Q: A lone arginine sits on a loop beside the hydrophobic strand residues of this site, on an HMA domain-containing protein from Eubacteriales. The binder is an antibody Fv, with heavy (HC) and light (LC) chains each numbered sequentially.

The target is: MSRESAYFIVRNLDGKHDLKELKQELDTLRGVSSVSVNTQNHLVSVDYDSSGVTYDRIEHRLNRLGYEIAADASNIQTQ

The starting Fv is: VH: EVQLVESGGGLIQPGGSLRLSCAASGFTISSYPMSWVRQAPGKGLEWVSVIYPNGDTHYADSVKGRFTISRDNSKNTLYLQMSSLRAEDTAVYYCARIFLVYFDYWGQGTMVTVSS VL: DIQMTQSPFTLSASVGDRVTITCRASQSIGSYLNWYQQKPGKAPKLLIYAASLLYSGVPSRFSGSESGTDFTLTISSLQPEDFATYYCQQMYNLPWTFGQGTKVEIK

This is the structural model for those sequences.
Amino acid sequence: MSRESAYFIVRNLDGKHDLKELKQELDTLRGVSSVSVNTQNHLVSVDYDSSGVTYDRIEHRLNRLGYEIAADASNIQTQ
Amino acid sequence: EVQLVESGGGLIQPGGSLRLSCAASGFTISSYPMSWVRQAPGKGLEWVSVIYPNGDTHYADSVKGRFTISRDNSKNTLYLQMSSLRAEDTAVYYCARIFLVYFDYWGQGTMVTVSS
Amino acid sequence: DIQMTQSPFTLSASVGDRVTITCRASQSIGSYLNWYQQKPGKAPKLLIYAASLLYSGVPSRFSGSESGTDFTLTISSLQPEDFATYYCQQMYNLPWTFGQGTKVEIK
């Protein structure tokens, strides 16, 4: 229950430059254990401890950084 | 390279049974949701069933209780056991892999004809 | 169940034409909409996912857009290899459902 993964499909995901900034910003969230970015799939994958950080806070941070979340693959991957 | 190869289609009478197979290569079948999608001749696509990595299964109402999706991880193969077949089950049956929010790889399809 | 209503069912167009195909969902599905291309005797191929994102290897003349429950696939300049049937498909809720298809015929 505490270890979770989120799979965000993000419309405006760009290059290596965005990768460093995005990872740095998400890593500041206490409870985030890993962040991976695949620009070809428009995918941001976040492993986190749900007792330390909520899905909504991760989502909000992405929005605040200017990323548009088009879909959440977590519901299809985990159903 | 990812490949999906369906087999086991053929001509069967109403009320009969048939098992379709889908051999997967280039990936581990138990790591992805896997689905059957069918297409009646000259018609559109219809989702049939899905099996998730955790083993959970779901079915379209039109096949629920008659079809069973399963897999054999040691053979890297997906199955569709069909029973109580009806004329309206006549279709090409595709095996498809789900990644993220879409079907990314499809097999070539195998034809099932249910006719007296 | 979520019904996907595609239009037109058939269209004829010339090479170089701009082609627009529409798909309407019977309820809100967010951006959980995919577009597939299918040629005769072949399996479908993914073109667009999440309403507007281009799948890897798909030519940039294909694009997708959304407005509420209306979704559009556009081919900016039709090529001979684009003769095919196109399906929209919602991935929001089970059962996942497809539109009836749009057959694009090249004049």

How do they meet?

A: The structures and effects described here come from a computational model and remain unverified predictions. The LC surrounds that arginine, target R11, with S31, S52 and E66. HC CDR-H3 covers target I9, L43, A73 and I76, while CDR-H2 reaches Q79.

Q: What does the mutation HC L100->V do? This CDR-H3 leucine rests against target L43 and A73.

A: It is predicted to weaken binding. Valine meets target Y7 and I9 instead, neighbouring HC V101 loses I9 and A73, and HC Y52 leaves Q79. The shorter side chain probably reseats the loop, and new contacts from HC F99 and V101 do not compensate.

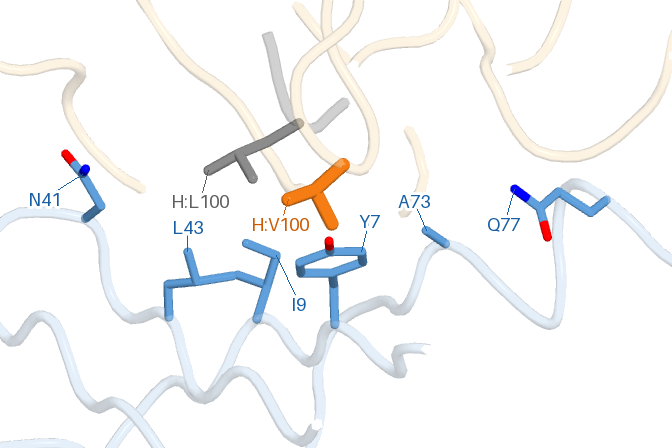
HC L100->V, with the old side chain in gray, the new one in orange, and target residues including Y7, I9, L43 and A73 in blue. Only one of the repeated predictions is pictured each time, with dashes for its possible hydrogen bonds; a bond that most other predictions lack is treated as absent in the text.

Q: Next door, HC V101 touches target I9, A73 and I76. What about V101->Q?

A: This candidate underperforms badly in silico, and the model cannot place it with confidence. A longer, polar side chain is probably a poor match for that compact hydrophobic patch.

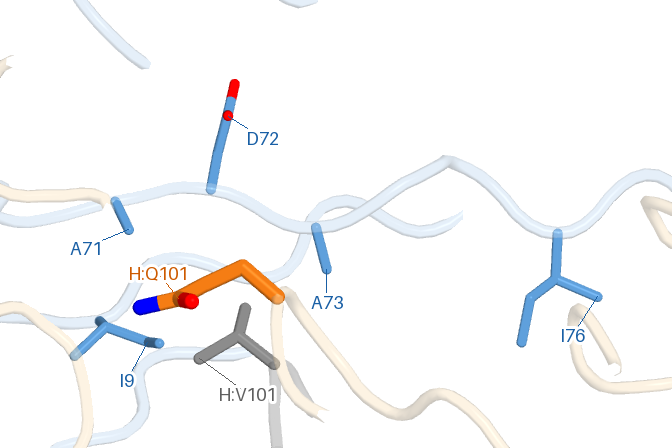
HC V101->Q near target I9, A73 and I76.

Q: HC H58, in CDR-H2, makes no lasting contact with the target. How does H58->N fare?

A: It is predicted to strengthen binding, so this candidate becomes the current lead and later mutations build on it. Asparagine also stays clear of the target, so the contacts do not explain the gain.

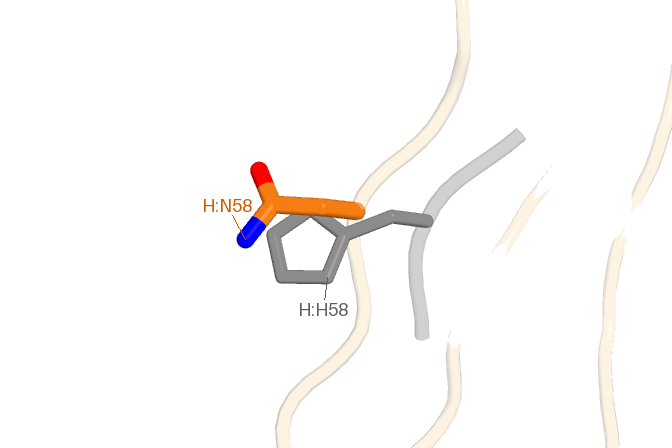
HC H58->N, with no target residue close enough to be drawn.

Q: In the current lead, HC P33 of CDR-H1 lies against target Q77. What happens with P33->Y?

A: The mutation is predicted to be severely damaging. Tyrosine contacts target I76 instead, while HC V101 loses I76 and HC Y52 loses Q79. The large ring may crowd its neighbours where compact proline fits.

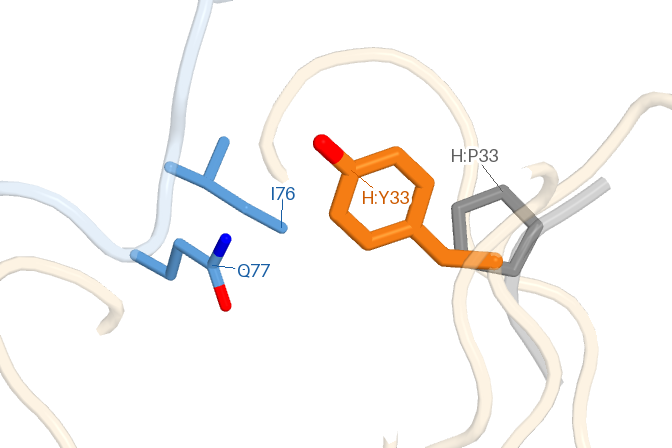
HC P33->Y beside target I76 and Q77.

Q: LC S52, in CDR-L2, only grazes target R11 in the current lead. What does S52->D do?

A: It is predicted to be tolerated, with no real change, so serine stays. Aspartate forms a salt bridge with R11, and the LC A50 backbone adds a hydrogen bond to it. LC E66 already pairs with this arginine, so further charge may repay little beyond the cost of shedding water.

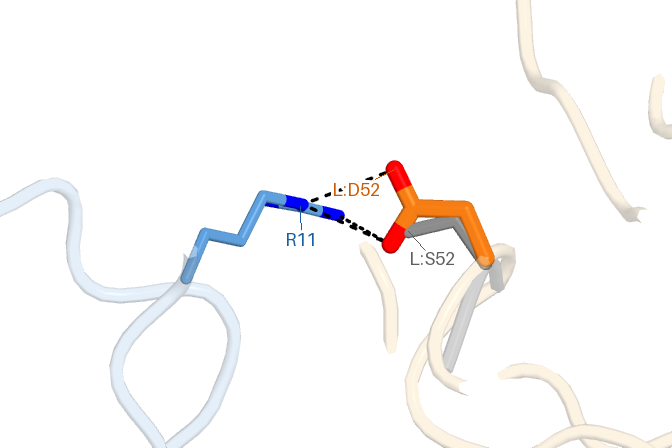
LC S52->D beside target R11.

Q: HC L100 now touches target I9, L43 and A73. How does L100->M compare?

A: Methionine underperforms in silico. It keeps I9 and L43, reaches N41 and hydrogen bonds to Q77 through its backbone, but gives up A73. A flexible, unbranched chain probably fills this space less snugly than leucine.

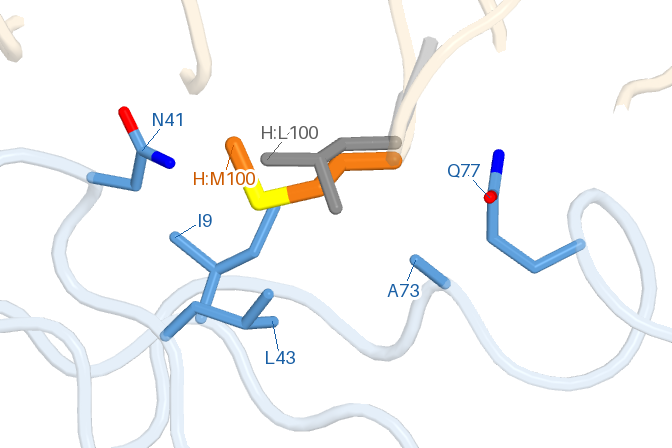
HC L100->M among target I9, N41, L43, A73 and Q77.

Q: What about HC P33->Q, replacing the proline that meets target Q77?

A: That is predicted to weaken binding sharply. Glutamine merely brushes target N75, and HC Y52 again loses Q79. Since both an aromatic and a polar replacement fail, proline's small size or its restraint on the backbone is likely what matters.

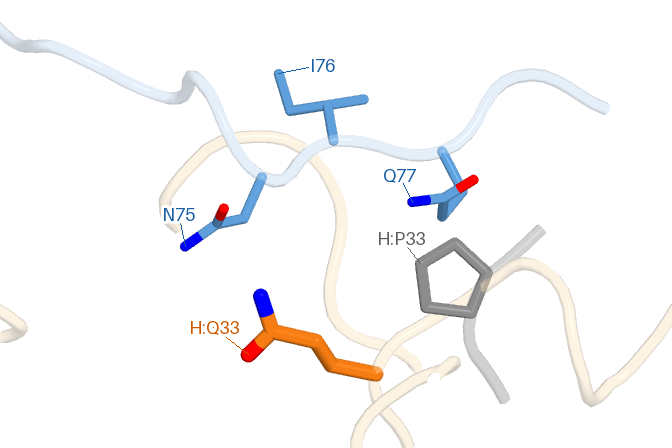
HC P33->Q near target N75, I76 and Q77.

Q: HC Y52 in CDR-H2 leans on target Q79. What follows from Y52->Q?

A: The mutation is predicted to be damaging. Glutamine leaves Q79 and makes only a faint contact with target I76, which HC V101 loses. Tyrosine's broad ring probably offers the target's terminal residue a better resting surface.

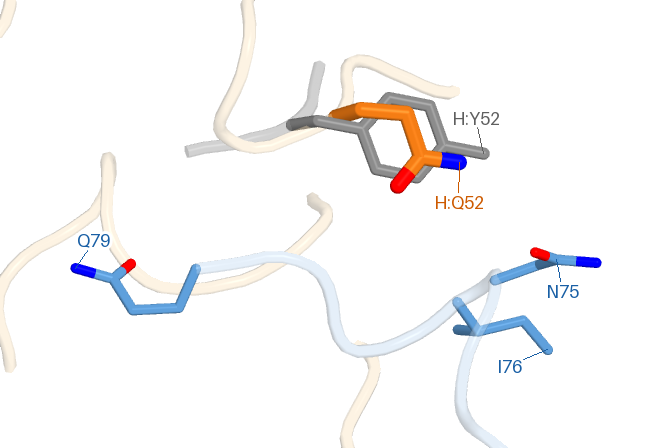
HC Y52->Q near target N75, I76 and Q79.

Q: LC Y32, in CDR-L1, touches target A71 and I76 and hydrogen bonds to the D72 backbone. How does Y32->M do?

A: It underperforms the current lead in silico. Methionine retains only A71, and HC P33 slips off Q77. Tyrosine seems to do two jobs here, packing with its ring and bonding with its hydroxyl, and methionine covers only part of the first.

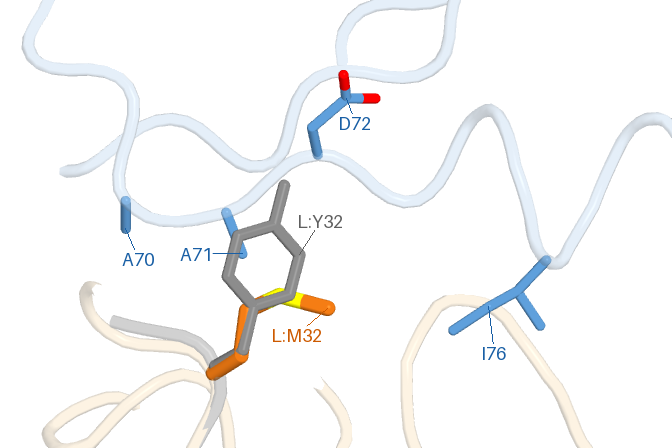
LC Y32->M beside target A71, D72 and I76.

Q: And HC Y52->H, putting a different ring where tyrosine meets target Q79?

A: Histidine is predicted to weaken binding. It still reaches Q79, though HC P33 loses Q77. Keeping the Q79 contact is apparently not enough; like glutamine, histidine is smaller and more polar than tyrosine, which may be the shared drawback.

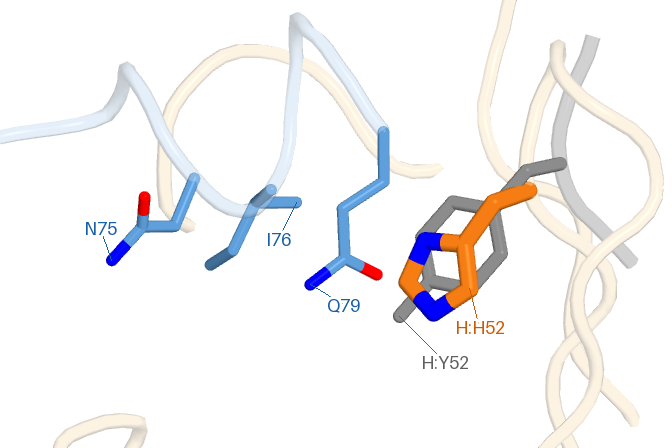
HC Y52->H near target N75, I76 and Q79.

Q: What does LC Y32->R do to the position that meets target A71, I76 and the D72 backbone?

A: This candidate underperforms by a wide margin in silico. Arginine preserves the hydrogen bond to D72 but loses A71 and I76, and HC P33 shifts from Q77 to I76. The bond alone seems insufficient, and a charge beside hydrophobic residues may explain why arginine fares worse than methionine.

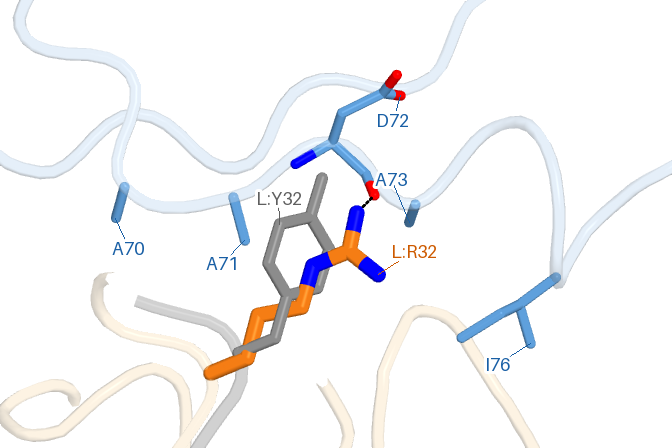
LC Y32->R beside target A71, D72 and I76.

Q: HC F99 in CDR-H3 lightly brushes target N41 and Q77. What comes of F99->W?

A: Binding is predicted to weaken. Tryptophan presses against Q77, HC L100 gains Y7, and HC N54 forms a backbone hydrogen bond with Q79. However, HC P33 moves from Q77 to I76, and HC V101 loses I76. The bulkier ring may disturb the surrounding fit more than it adds.

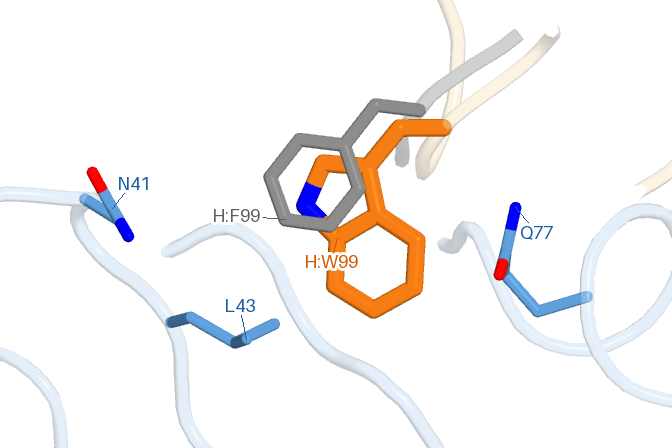
HC F99->W near target N41, L43 and Q77.

Q: LC S31 in CDR-L1 hydrogen bonds to target R11 and touches A70. What about S31->T?

A: The mutation is predicted to be neutral and is not carried forward. Threonine bonds to the A70 backbone instead, while LC S52 hydrogen bonds to R11 and LC L53 settles against it. The arginine seems able to trade partners at little cost.

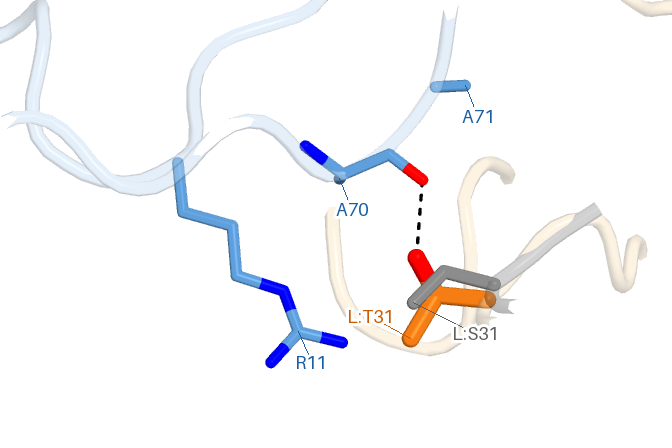
LC S31->T near target R11, A70 and A71.

Q: HC L100->G removes the side chain lying against target I9, L43 and A73. What is the effect?

A: It is predicted to be highly damaging, and no reliable bound arrangement emerges. Glycine probably leaves the hydrophobic patch uncovered and loosens CDR-H3 as well.

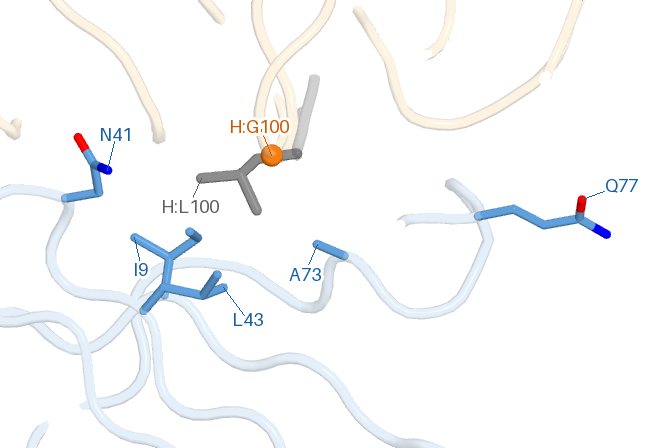
HC L100->G near target I9, L43 and A73.

Q: How does HC V101->L fare, where valine meets target I9, A73 and I76?

A: Leucine underperforms in silico. It keeps only I9, although HC N54 gains a backbone bond with Q79 and HC F99 moves against Q77. With glutamine also failing, the space appears to suit a short, branched hydrophobic side chain.

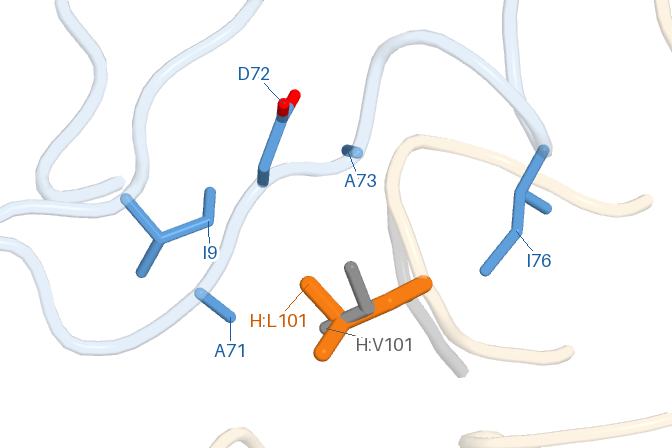
HC V101->L near target I9, A73 and I76.

Q: What about LC S52->N, at the serine that skims target R11?

A: It is predicted to be tolerated, leaving binding about the same, and the current lead stands. Asparagine hydrogen bonds to R11, as does the LC A50 backbone. As with aspartate, another partner seems to add little to an arginine that is already well served.

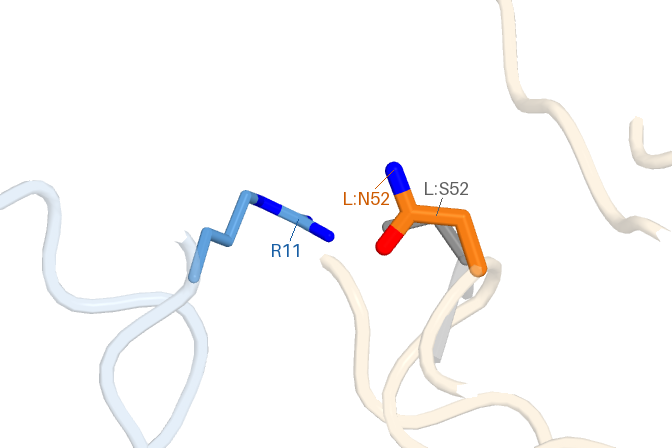
LC S52->N beside target R11.

Q: HC L100->F puts a ring where leucine touches target I9, L43 and A73. How does it do?

A: Phenylalanine is predicted to weaken binding greatly. It keeps L43 and A73, swaps I9 for Y7, and bonds to Q77 through its backbone. The contacts alone do not explain so large a drop, but smaller, unbranched and aromatic replacements all fall short, suggesting that leucine's particular shape matters.

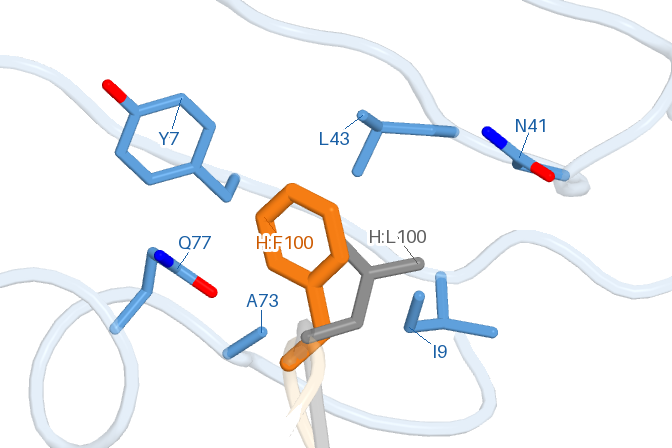
HC L100->F among target Y7, I9, L43, A73 and Q77.

Q: HC P53, in CDR-H2, is only just in contact with target Q77. What does P53->K do?

A: This candidate outperforms the current lead in silico and replaces it. Lysine lies along Q77 and hydrogen bonds to its backbone. HC F99 and L100 also close on Q77, and HC N54 forms a backbone bond with Q79, while HC P33 loses Q77 and HC V101 loses I76. Lysine's reach and ability to donate hydrogen bonds, both lacking in proline, probably help secure the target's C-terminal stretch.

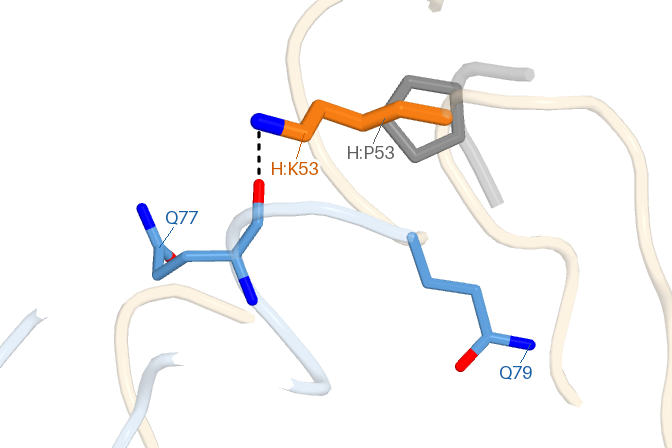
HC P53->K beside target Q77 and Q79.

Q: Which design comes out best overall?

A: The one carrying HC H58->N and HC P53->K. It far outperforms the starting Fv in silico, though its modelled interface is only moderately confident.

Its sequence is: VH: EVQLVESGGGLIQPGGSLRLSCAASGFTISSYPMSWVRQAPGKGLEWVSVIYKNGDTNYADSVKGRFTISRDNSKNTLYLQMSSLRAEDTAVYYCARIFLVYFDYWGQGTMVTVSS VL: DIQMTQSPFTLSASVGDRVTITCRASQSIGSYLNWYQQKPGKAPKLLIYAASLLYSGVPSRFSGSESGTDFTLTISSLQPEDFATYYCQQMYNLPWTFGQGTKVEIK

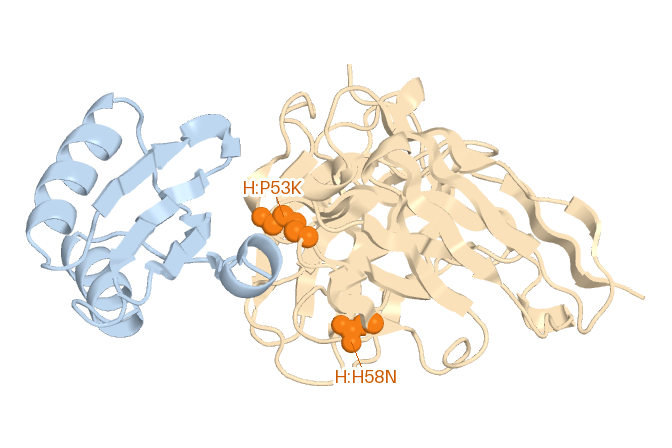
The final complex, with the target in pale blue, the binder in pale orange, and side chains that differ from the start as orange spheres.

Q: So what does this target want from a binder?

A: The predictions favor closely fitted hydrophobic side chains over target I9, L43 and A73: leucine at HC 100 and valine at HC 101. They favor tyrosine at LC 32, which combines packing against target A71 with a hydrogen bond to the D72 backbone.

Along target Q77 and Q79, they favor tyrosine at HC 52, a long hydrogen bond donor such as lysine at HC 53, compact proline at HC 33, and phenylalanine over tryptophan at HC 99. Asparagine at HC 58 is predicted to be advantageous without any direct contact.

Target R11 pairs with LC E66 and accepts the small polar alternatives tried at LC 31 and 52, with no predicted gain. The changes to avoid are reshaping the CDR-H3 hydrophobic residues, making HC 101 polar, enlarging HC 33, and giving up the tyrosine at HC 52 or LC 32.